The target is a PqqD family protein from Streptomyces.

Target sequence: MPLADTRRLRLVGSLHLQPGPEGTAQVVDDRTFTAAHVNTSARILLEALREPRTQEDLQAIFAKAADCSQKETVGPVARLVEELVEYGWVEEVDGEA

Starting binder sequence: SDDDELMQAMEDALNTPPNDIKKSLKSSKKILRLLEKRRSRRARRNARLIRKQIKKLEYALKNGIYDDFLIQLVVAAAPQ

Backbone model:
Amino acid sequence: MPLADTRRLRLVGSLHLQPGPEGTAQVVDDRTFTAAHVNTSARILLEALREPRTQEDLQAIFAKAADCSQKETVGPVARLVEELVEYGWVEEVDGEA
Amino acid sequence: SDDDELMQAMEDALNTPPNDIKKSLKSSKKILRLLEKRRSRRARRNARLIRKQIKKLEYALKNGIYDDFLIQLVVAAAPQ
Repeated sequence: MPLADTRRLRLVGSLHLQPGPEGTAQVVDDRTFTAAHVNTSARILLEALREPRTQEDLQAIFAKAADCSQKETVGPVARLVEELVEYGWVEEVDGEA
Repeated sequence: SDDDELMQAMEDALNTPPNDIKKSLKSSKKILRLLEKRRSRRARRNARLIRKQIKKLEYALKNGIYDDFLIQLVVAAAPQ
């Protein structure tokens, strides 16, 4: 089974998400000294990642928010997850609650 | 000072709407130049992240295509 399909991810505890204008958000991680301004689509998935999510979970969430097929979200979500991992903003969580 | 200039560049970037790709690119290039003046491992790592963002923003401008998820990264080498 591919690791990416079963990997549950969530935001690291040092990452703080604050509302911005028009549905955007600001993200600050005081451990890595990184910050960002993110659009509404990114904010939606970052908010979802406050709880453990697989990539498939994120695809479904974004497909509903964007009113498109889940198949269309596979590429964009994979690129987002890769970026979040690279910044150190997400951690892998075991599958148990 | 270089630290003041970096903090101002970060503030300018955070005040830029994420969909303003041209302004985001300008801010990212300024932040990169300021990070490259530093020699810390964190500054080098964050500079690498900003370089990747710059490539993405340049691709978007050339092709007129927004990515669905816009993360306009703003980084600092060290806290004030």

All structures and binding effects here are computed rather than measured, and they may be mistaken.

## Candidate 1

What happens on changing the binder's asparagine 46 to leucine and alanine 78 to isoleucine?

Prediction: The modelled interface deteriorates sharply. Helix position 46 only grazes target Thr32, Phe33 and Thr34 with either residue. Ile78, in a loop, gains packing on target Phe33, but binder Val75 loses target Thr34. Neither substitution can be blamed individually.

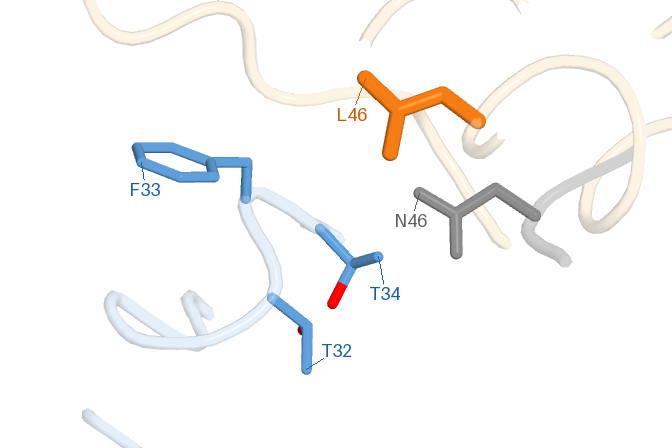
Asparagine 46 to leucine near target Thr32, Phe33 and Thr34, with the old side chain gray, the new one orange and target residues blue. Here and below, any dashes link polar atoms that lie close in one sampled model; the description keeps to bonds found in a majority of the models.

## Candidate 2

How does the binder fare with leucine 14 to lysine and proline 79 to alanine?

Prediction: A large predicted loss. Lys14, in the first helix, keeps the backbone hydrogen bond to target His37 but gives up leucine's packing on Gln26 and Ala36. Loop residue Ala79 loses proline's contact with target Phe33. Either loss could matter.

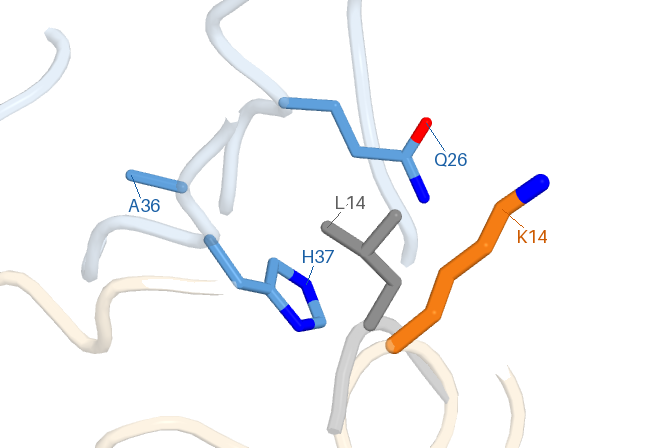
Leucine 14 to lysine beside target Gln26, Ala36 and His37.

## Candidate 3

What about leucine 14 to arginine alone?

Prediction: The modelled interface holds about level, and the parent sequence stays. Arginine also keeps the bond to target His37 and loses the packing on Gln26 and Ala36, so that packing appears dispensable here. Binder Arg45 gains contact with target Thr32, which may compensate.

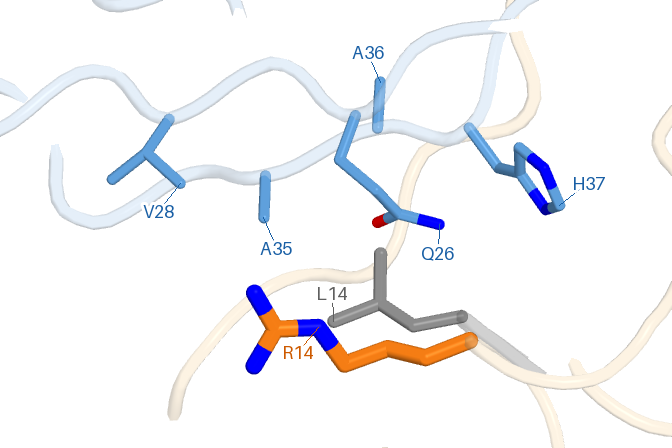
Leucine 14 to arginine among target Gln26, Val28, Ala35, Ala36 and His37.

## Candidate 4

What follows from changing phenylalanine 69 to proline in a binder loop?

Prediction: This is expected to hurt badly. Phe69 sits in a mostly hydrophobic pocket formed by target Ser41, Ala42, Leu45, Phe62, Pro76, Val77 and Leu80. Proline falls short of Pro76 and Val77, probably leaving the pocket underfilled. Binder Asp67 also loses its salt bridge to target Arg79.

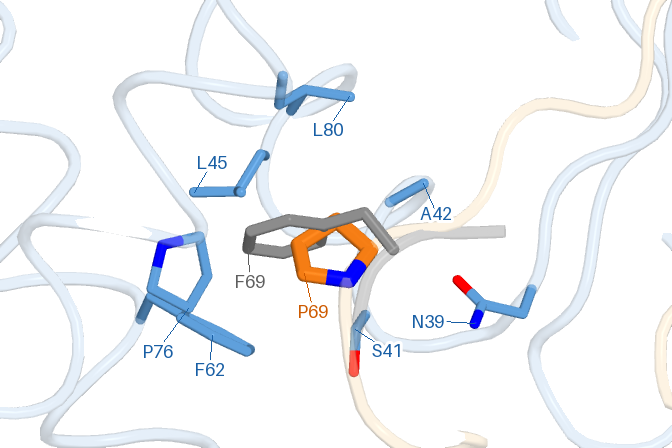
Phenylalanine 69 to proline, with target residues including Leu45, Phe62, Pro76 and Leu80.

## Candidate 5

What do aspartate 68 to glutamate and glutamine 72 to asparagine do together?

Prediction: The modelled interface improves, and this becomes the parent sequence. The longer Glu68 retains the loop's contacts with target Asn39 and Phe62 while reaching Ser41 for a hydrogen bond and packing. Asn72 keeps the strand's backbone pairing with target His37 and now packs against it too. Either could contribute.

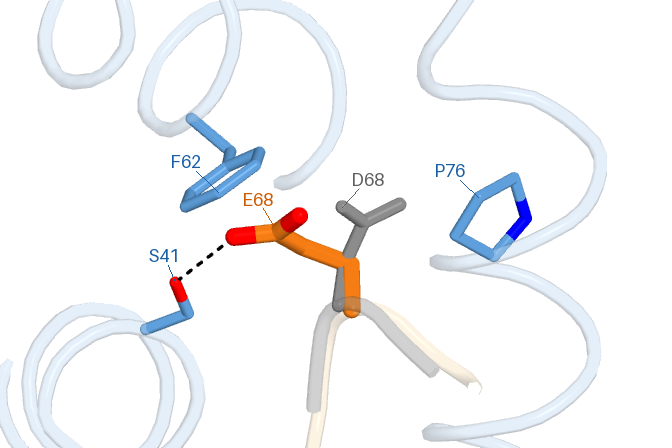
Aspartate 68 to glutamate near target Ser41, Phe62 and Pro76.

## Candidate 6

What is the effect of glutamine 53 to valine with valine 74 to serine?

Prediction: A predicted loss. Helix residue Val53 packs on target Tyr87, which glutamine hardly reached. In the strand, Val74 paired with and packed on target Ala35, whereas Ser74 pairs with His37, and the binder shifts position. Valine favors strands more than serine does, so the pairing may have slipped, though neither substitution is tested alone.

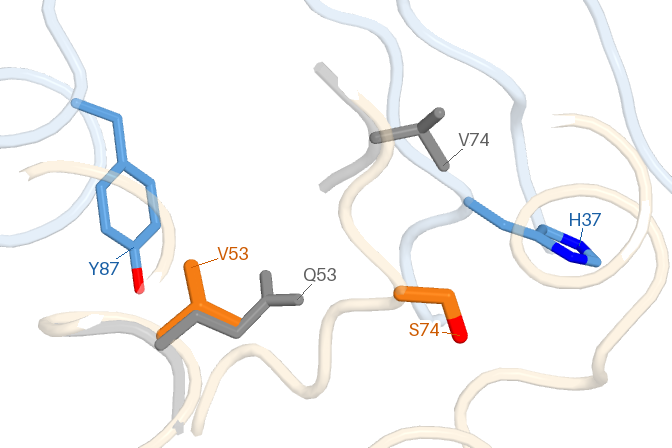
Valine 74 to serine and glutamine 53 to valine near target His37 and Tyr87, with the old binder overlaid on the new pose.

## Candidate 7

How does leucine 70 to histidine turn out?

Prediction: The substitution is expected to hurt. Both residues make backbone hydrogen bonds from this loop to target Asn39 and pack against it, and binder Asn19 even adds a bond to the same residue. The contacts do not explain the decline.

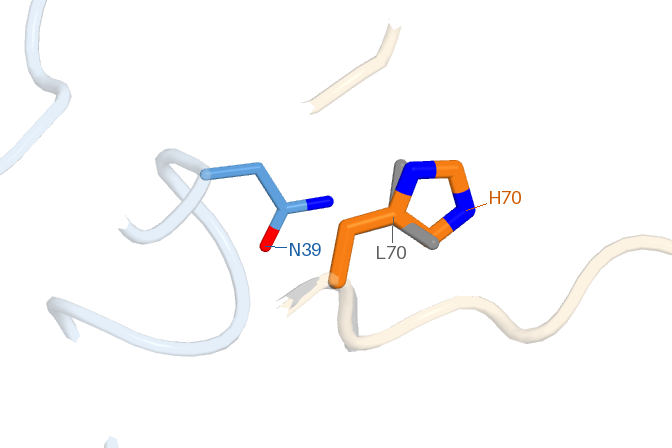
Leucine 70 to histidine beside target Asn39.

## Candidate 8

What comes of lysine 56 to arginine plus alanine 76 to asparagine?

Prediction: A predicted gain, and both substitutions enter the parent sequence. Helix residue Arg56 keeps the salt bridge to target Glu83, and its broader guanidinium group adds a hydrogen bond to Tyr87. Loop residue Asn76 pairs with the backbone of target Phe33, as alanine did. The new bond is a plausible benefit, but the credit cannot be divided.

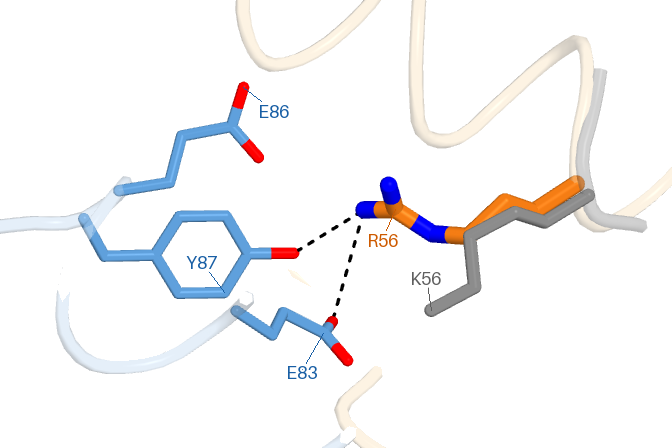
Lysine 56 to arginine near target Glu83, Glu86 and Tyr87.

## Candidate 9

What if phenylalanine 69 to proline is combined with asparagine 76 to alanine?

Prediction: The modelled interface deteriorates greatly. Ala76 preserves the backbone pairing with target Phe33, but proline again misses target Pro76 and Val77. Binder Leu14 also loses several contacts. Candidate 4 makes proline the likelier cause.

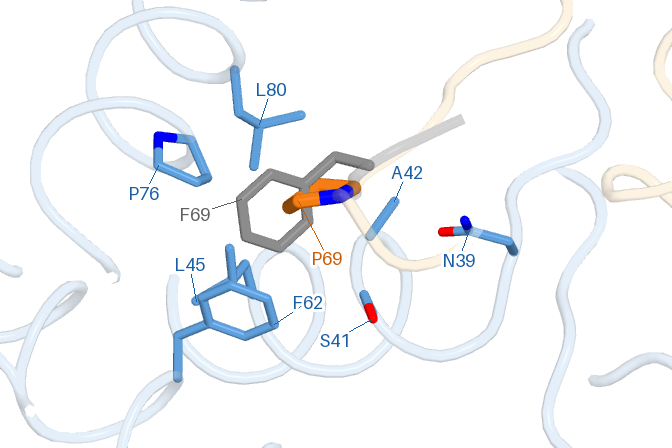
Phenylalanine 69 to proline amid target residues including Ala42, Leu45, Phe62 and Leu80.

## Candidate 10

What does leucine 14 to lysine do by itself?

Prediction: Lysine is expected to hurt severely. Backbone bonds to target Gln26 and His37 survive, while packing on Ala35 and Ala36 disappears. Arginine was tolerated in an earlier parent sequence despite losing packing too, so neither that loss nor positive charge fully explains the result.

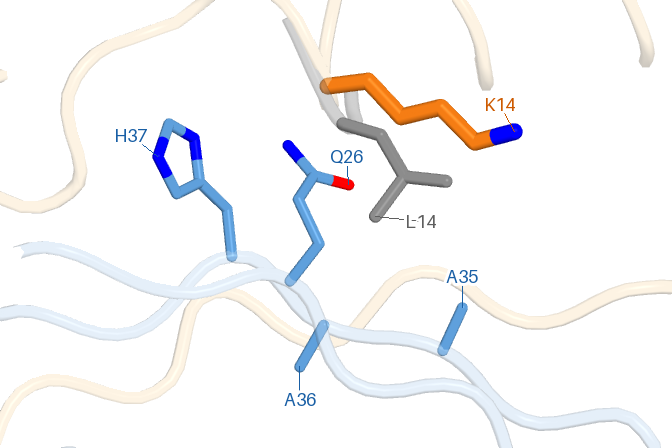
Leucine 14 to lysine beside target Gln26, Ala35, Ala36 and His37.

## Candidate 11

How does the binder's strand respond to leucine 73 to tryptophan?

Prediction: The predicted loss is large. Tryptophan keeps leucine's packing on target Tyr87 and Trp89 and adds Thr34 and Ala36. However, binder Leu14 loses its contacts with target Gln26, Ala35 and Ala36, suggesting that the bulky ring disturbs its neighbors.

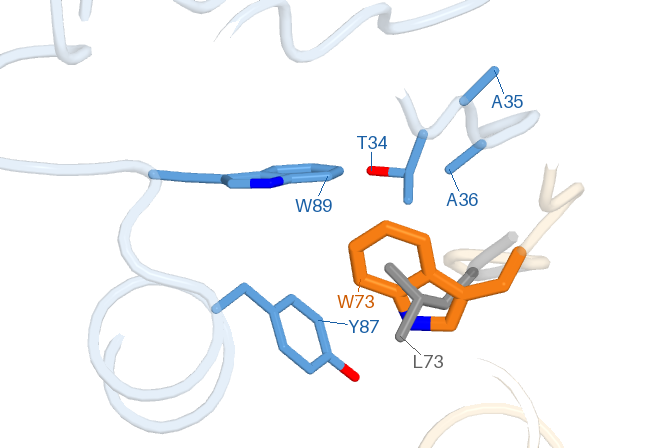
Leucine 73 to tryptophan among target Thr34, Ala35, Ala36, Tyr87 and Trp89.

## Candidate 12

What results from aspartate 67 to asparagine with glutamate 68 to arginine?

Prediction: The modelled interface deteriorates markedly. Neutral Asn67 loses the salt bridge to target Arg79. Arg68 gives up glutamate's packing on target Ser41 and Phe62 and contacts Ala66 instead. Turning this acidic loop positive near a target arginine may be unfavorable, though the two effects are not separated.

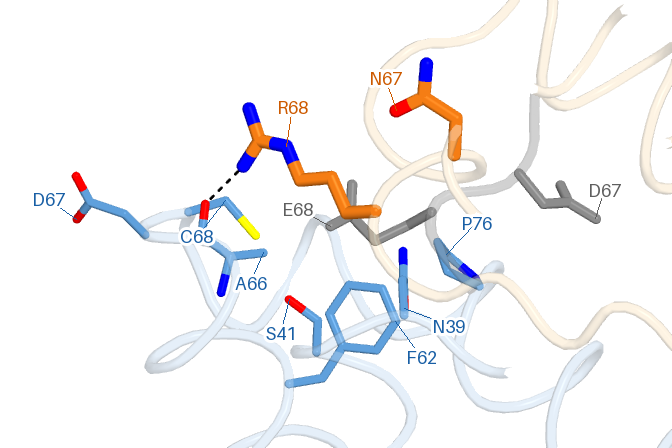
Glutamate 68 to arginine and aspartate 67 to asparagine, with target residues including Asn39, Ser41, Phe62 and Ala66.

## Candidate 13

What happens with proline 18 to tyrosine?

Prediction: A steep predicted loss. In the loop after the first helix, Pro18 nestles against target Thr24, His37, Val38 and Asn39. Tyrosine loses Val38, and binder Leu14 loses its backbone bond to target Gln26. Proline's compact, rigid ring probably both fits this spot and shapes the loop.

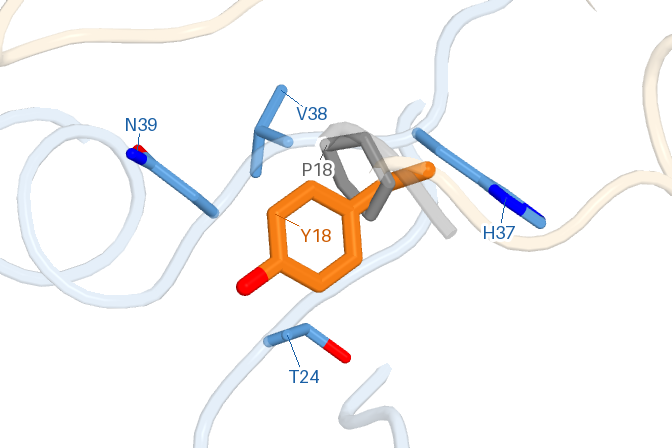
Proline 18 to tyrosine beside target Thr24, His37, Val38 and Asn39.

## Candidate 14

In the same loop, what does threonine 16 to asparagine do?

Prediction: It is expected to help, and Asn16 joins the parent sequence. Either residue contacts target His37 through a backbone hydrogen bond, and elsewhere binder Leu73 gains packing on target Thr34. Asparagine may suit the loop's shape, but its own contacts reveal no reason.

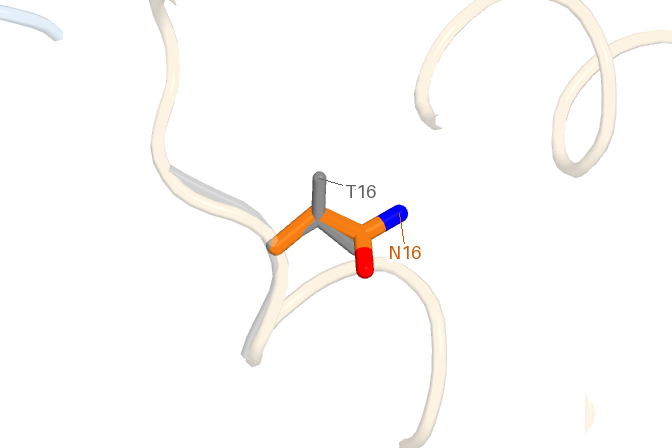
Threonine 16 to asparagine, with no target residue near enough to be drawn.

## Candidate 15

How does phenylalanine 69 to valine compare with the parent sequence?

Prediction: The modelled interface deteriorates heavily. Like proline, valine misses target Pro76 and Val77, and binder Glu68 loses its side-chain bond and packing with target Ser41. Hydrophobic character alone seems insufficient without phenylalanine's reach.

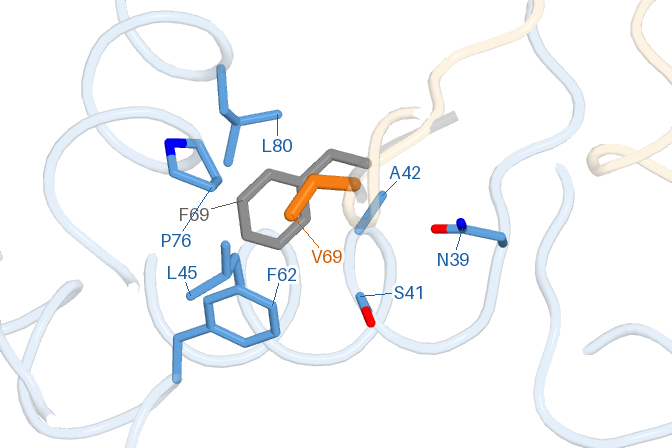
Phenylalanine 69 to valine, with target residues including Ser41, Leu45, Phe62 and Pro76.

## Candidate 16

What is the outcome of phenylalanine 69 to serine plus isoleucine 71 to tyrosine?

Prediction: A large predicted loss, with the binder's placement too uncertain to assign contacts. Small, polar serine probably cannot fill the pocket. Tyrosine may also fit poorly where strand residue Ile71 packed on target Val38, Glu83, Tyr87 and Trp89, but its share is unknown.

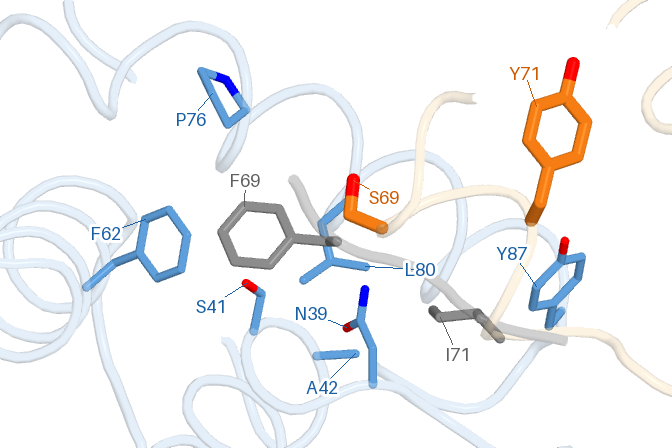
Phenylalanine 69 to serine and isoleucine 71 to tyrosine, with target residues including Phe62, Leu80 and Tyr87.

## Candidate 17

What if arginine 56 to lysine and glutamate 68 to aspartate restore the starting residues?

Prediction: The modelled interface is essentially unchanged, and the parent sequence is retained. The hydrogen bonds to target Tyr87 and Ser41 go, but Lys56 still bridges to target Glu83, and Asp68 packs on target Phe62 and Pro76. Those bonds thus look optional, and the earlier gains may owe something to Asn72 and Asn76.

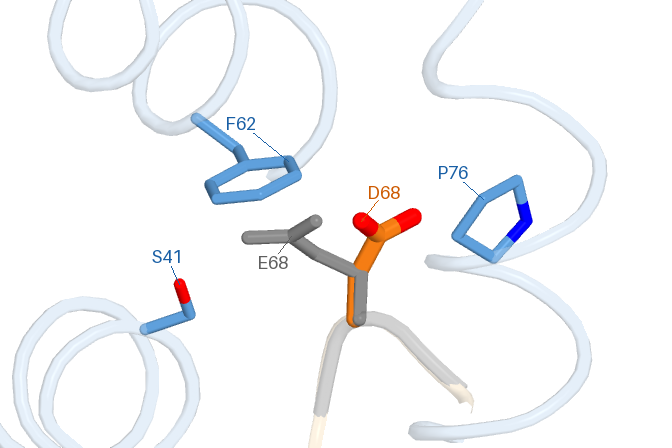
Glutamate 68 to aspartate near target Ser41, Phe62 and Pro76.

## Candidate 18

How does leucine 73 to phenylalanine fare?

Prediction: It is expected to hurt. Phenylalanine packs on target Thr34, Tyr87 and Trp89 just as leucine does, but binder Ile71 loses target Glu83 and Trp89. As with tryptophan, an aromatic ring appears to crowd other binder residues.

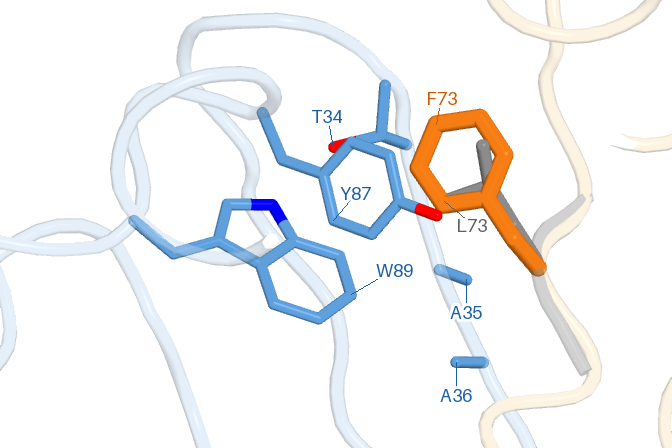
Leucine 73 to phenylalanine among target Thr34, Ala35, Ala36, Tyr87 and Trp89.

## Candidate 19

What follows from proline 18 to lysine?

Prediction: The modelled interface deteriorates substantially. Flexible, charged Lys18 keeps none of proline's packing and finds no lasting contact of its own. Binder Leu14 also loses target Ala35 and His37, again suggesting that proline holds this region in place.

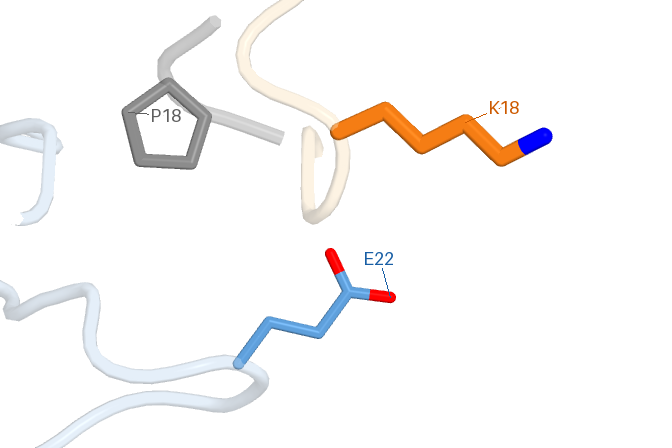
Proline 18 to lysine with target Glu22, the old binder overlaid on the new pose.

## What the predictions favor

The best design is candidate 14, a large predicted gain over the start with a confidently modelled interface. It carries threonine 16 to asparagine, lysine 56 to arginine, aspartate 68 to glutamate, glutamine 72 to asparagine and alanine 76 to asparagine.

Final binder sequence: SDDDELMQAMEDALNNPPNDIKKSLKSSKKILRLLEKRRSRRARRNARLIRKQIKRLEYALKNGIYDEFLINLVVNAAPQ

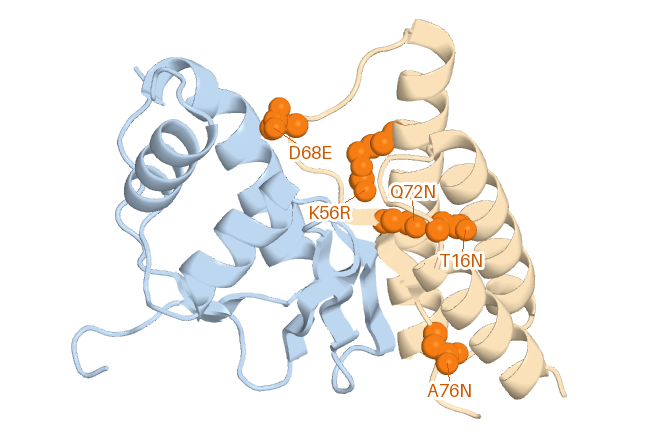
The final complex, with the target pale blue, the binder pale orange and side chains that differ from the start as orange spheres.

The predictions favor a binder that pairs its backbone with the target from Phe33 to Asn39, using Leu70, Asn72, Val74 and Asn76. Binder Phe69 supplies a large aromatic side chain for the pocket around target Leu45, Phe62 and Leu80, while the aliphatic Ile71 and Leu73 cover target Tyr87 and Trp89. Compact Pro18 suits the surface near target His37, and asparagine is preferred to threonine at binder position 16. Binder position 14 accepts leucine and, in the starting design, arginine.

Around this core, the favored designs keep acidic residues at binder positions 67 and 68, with Asp67 meeting target Arg79, and basic residues at 52 and 56, facing target Glu86 and Glu83. The predictions argue against small residues at binder position 69, aromatic rings at 73, tyrosine or lysine at 18, lysine at 14 and histidine at 70. On evidence from paired substitutions only, they also discourage serine at 74 and making the acidic loop positive.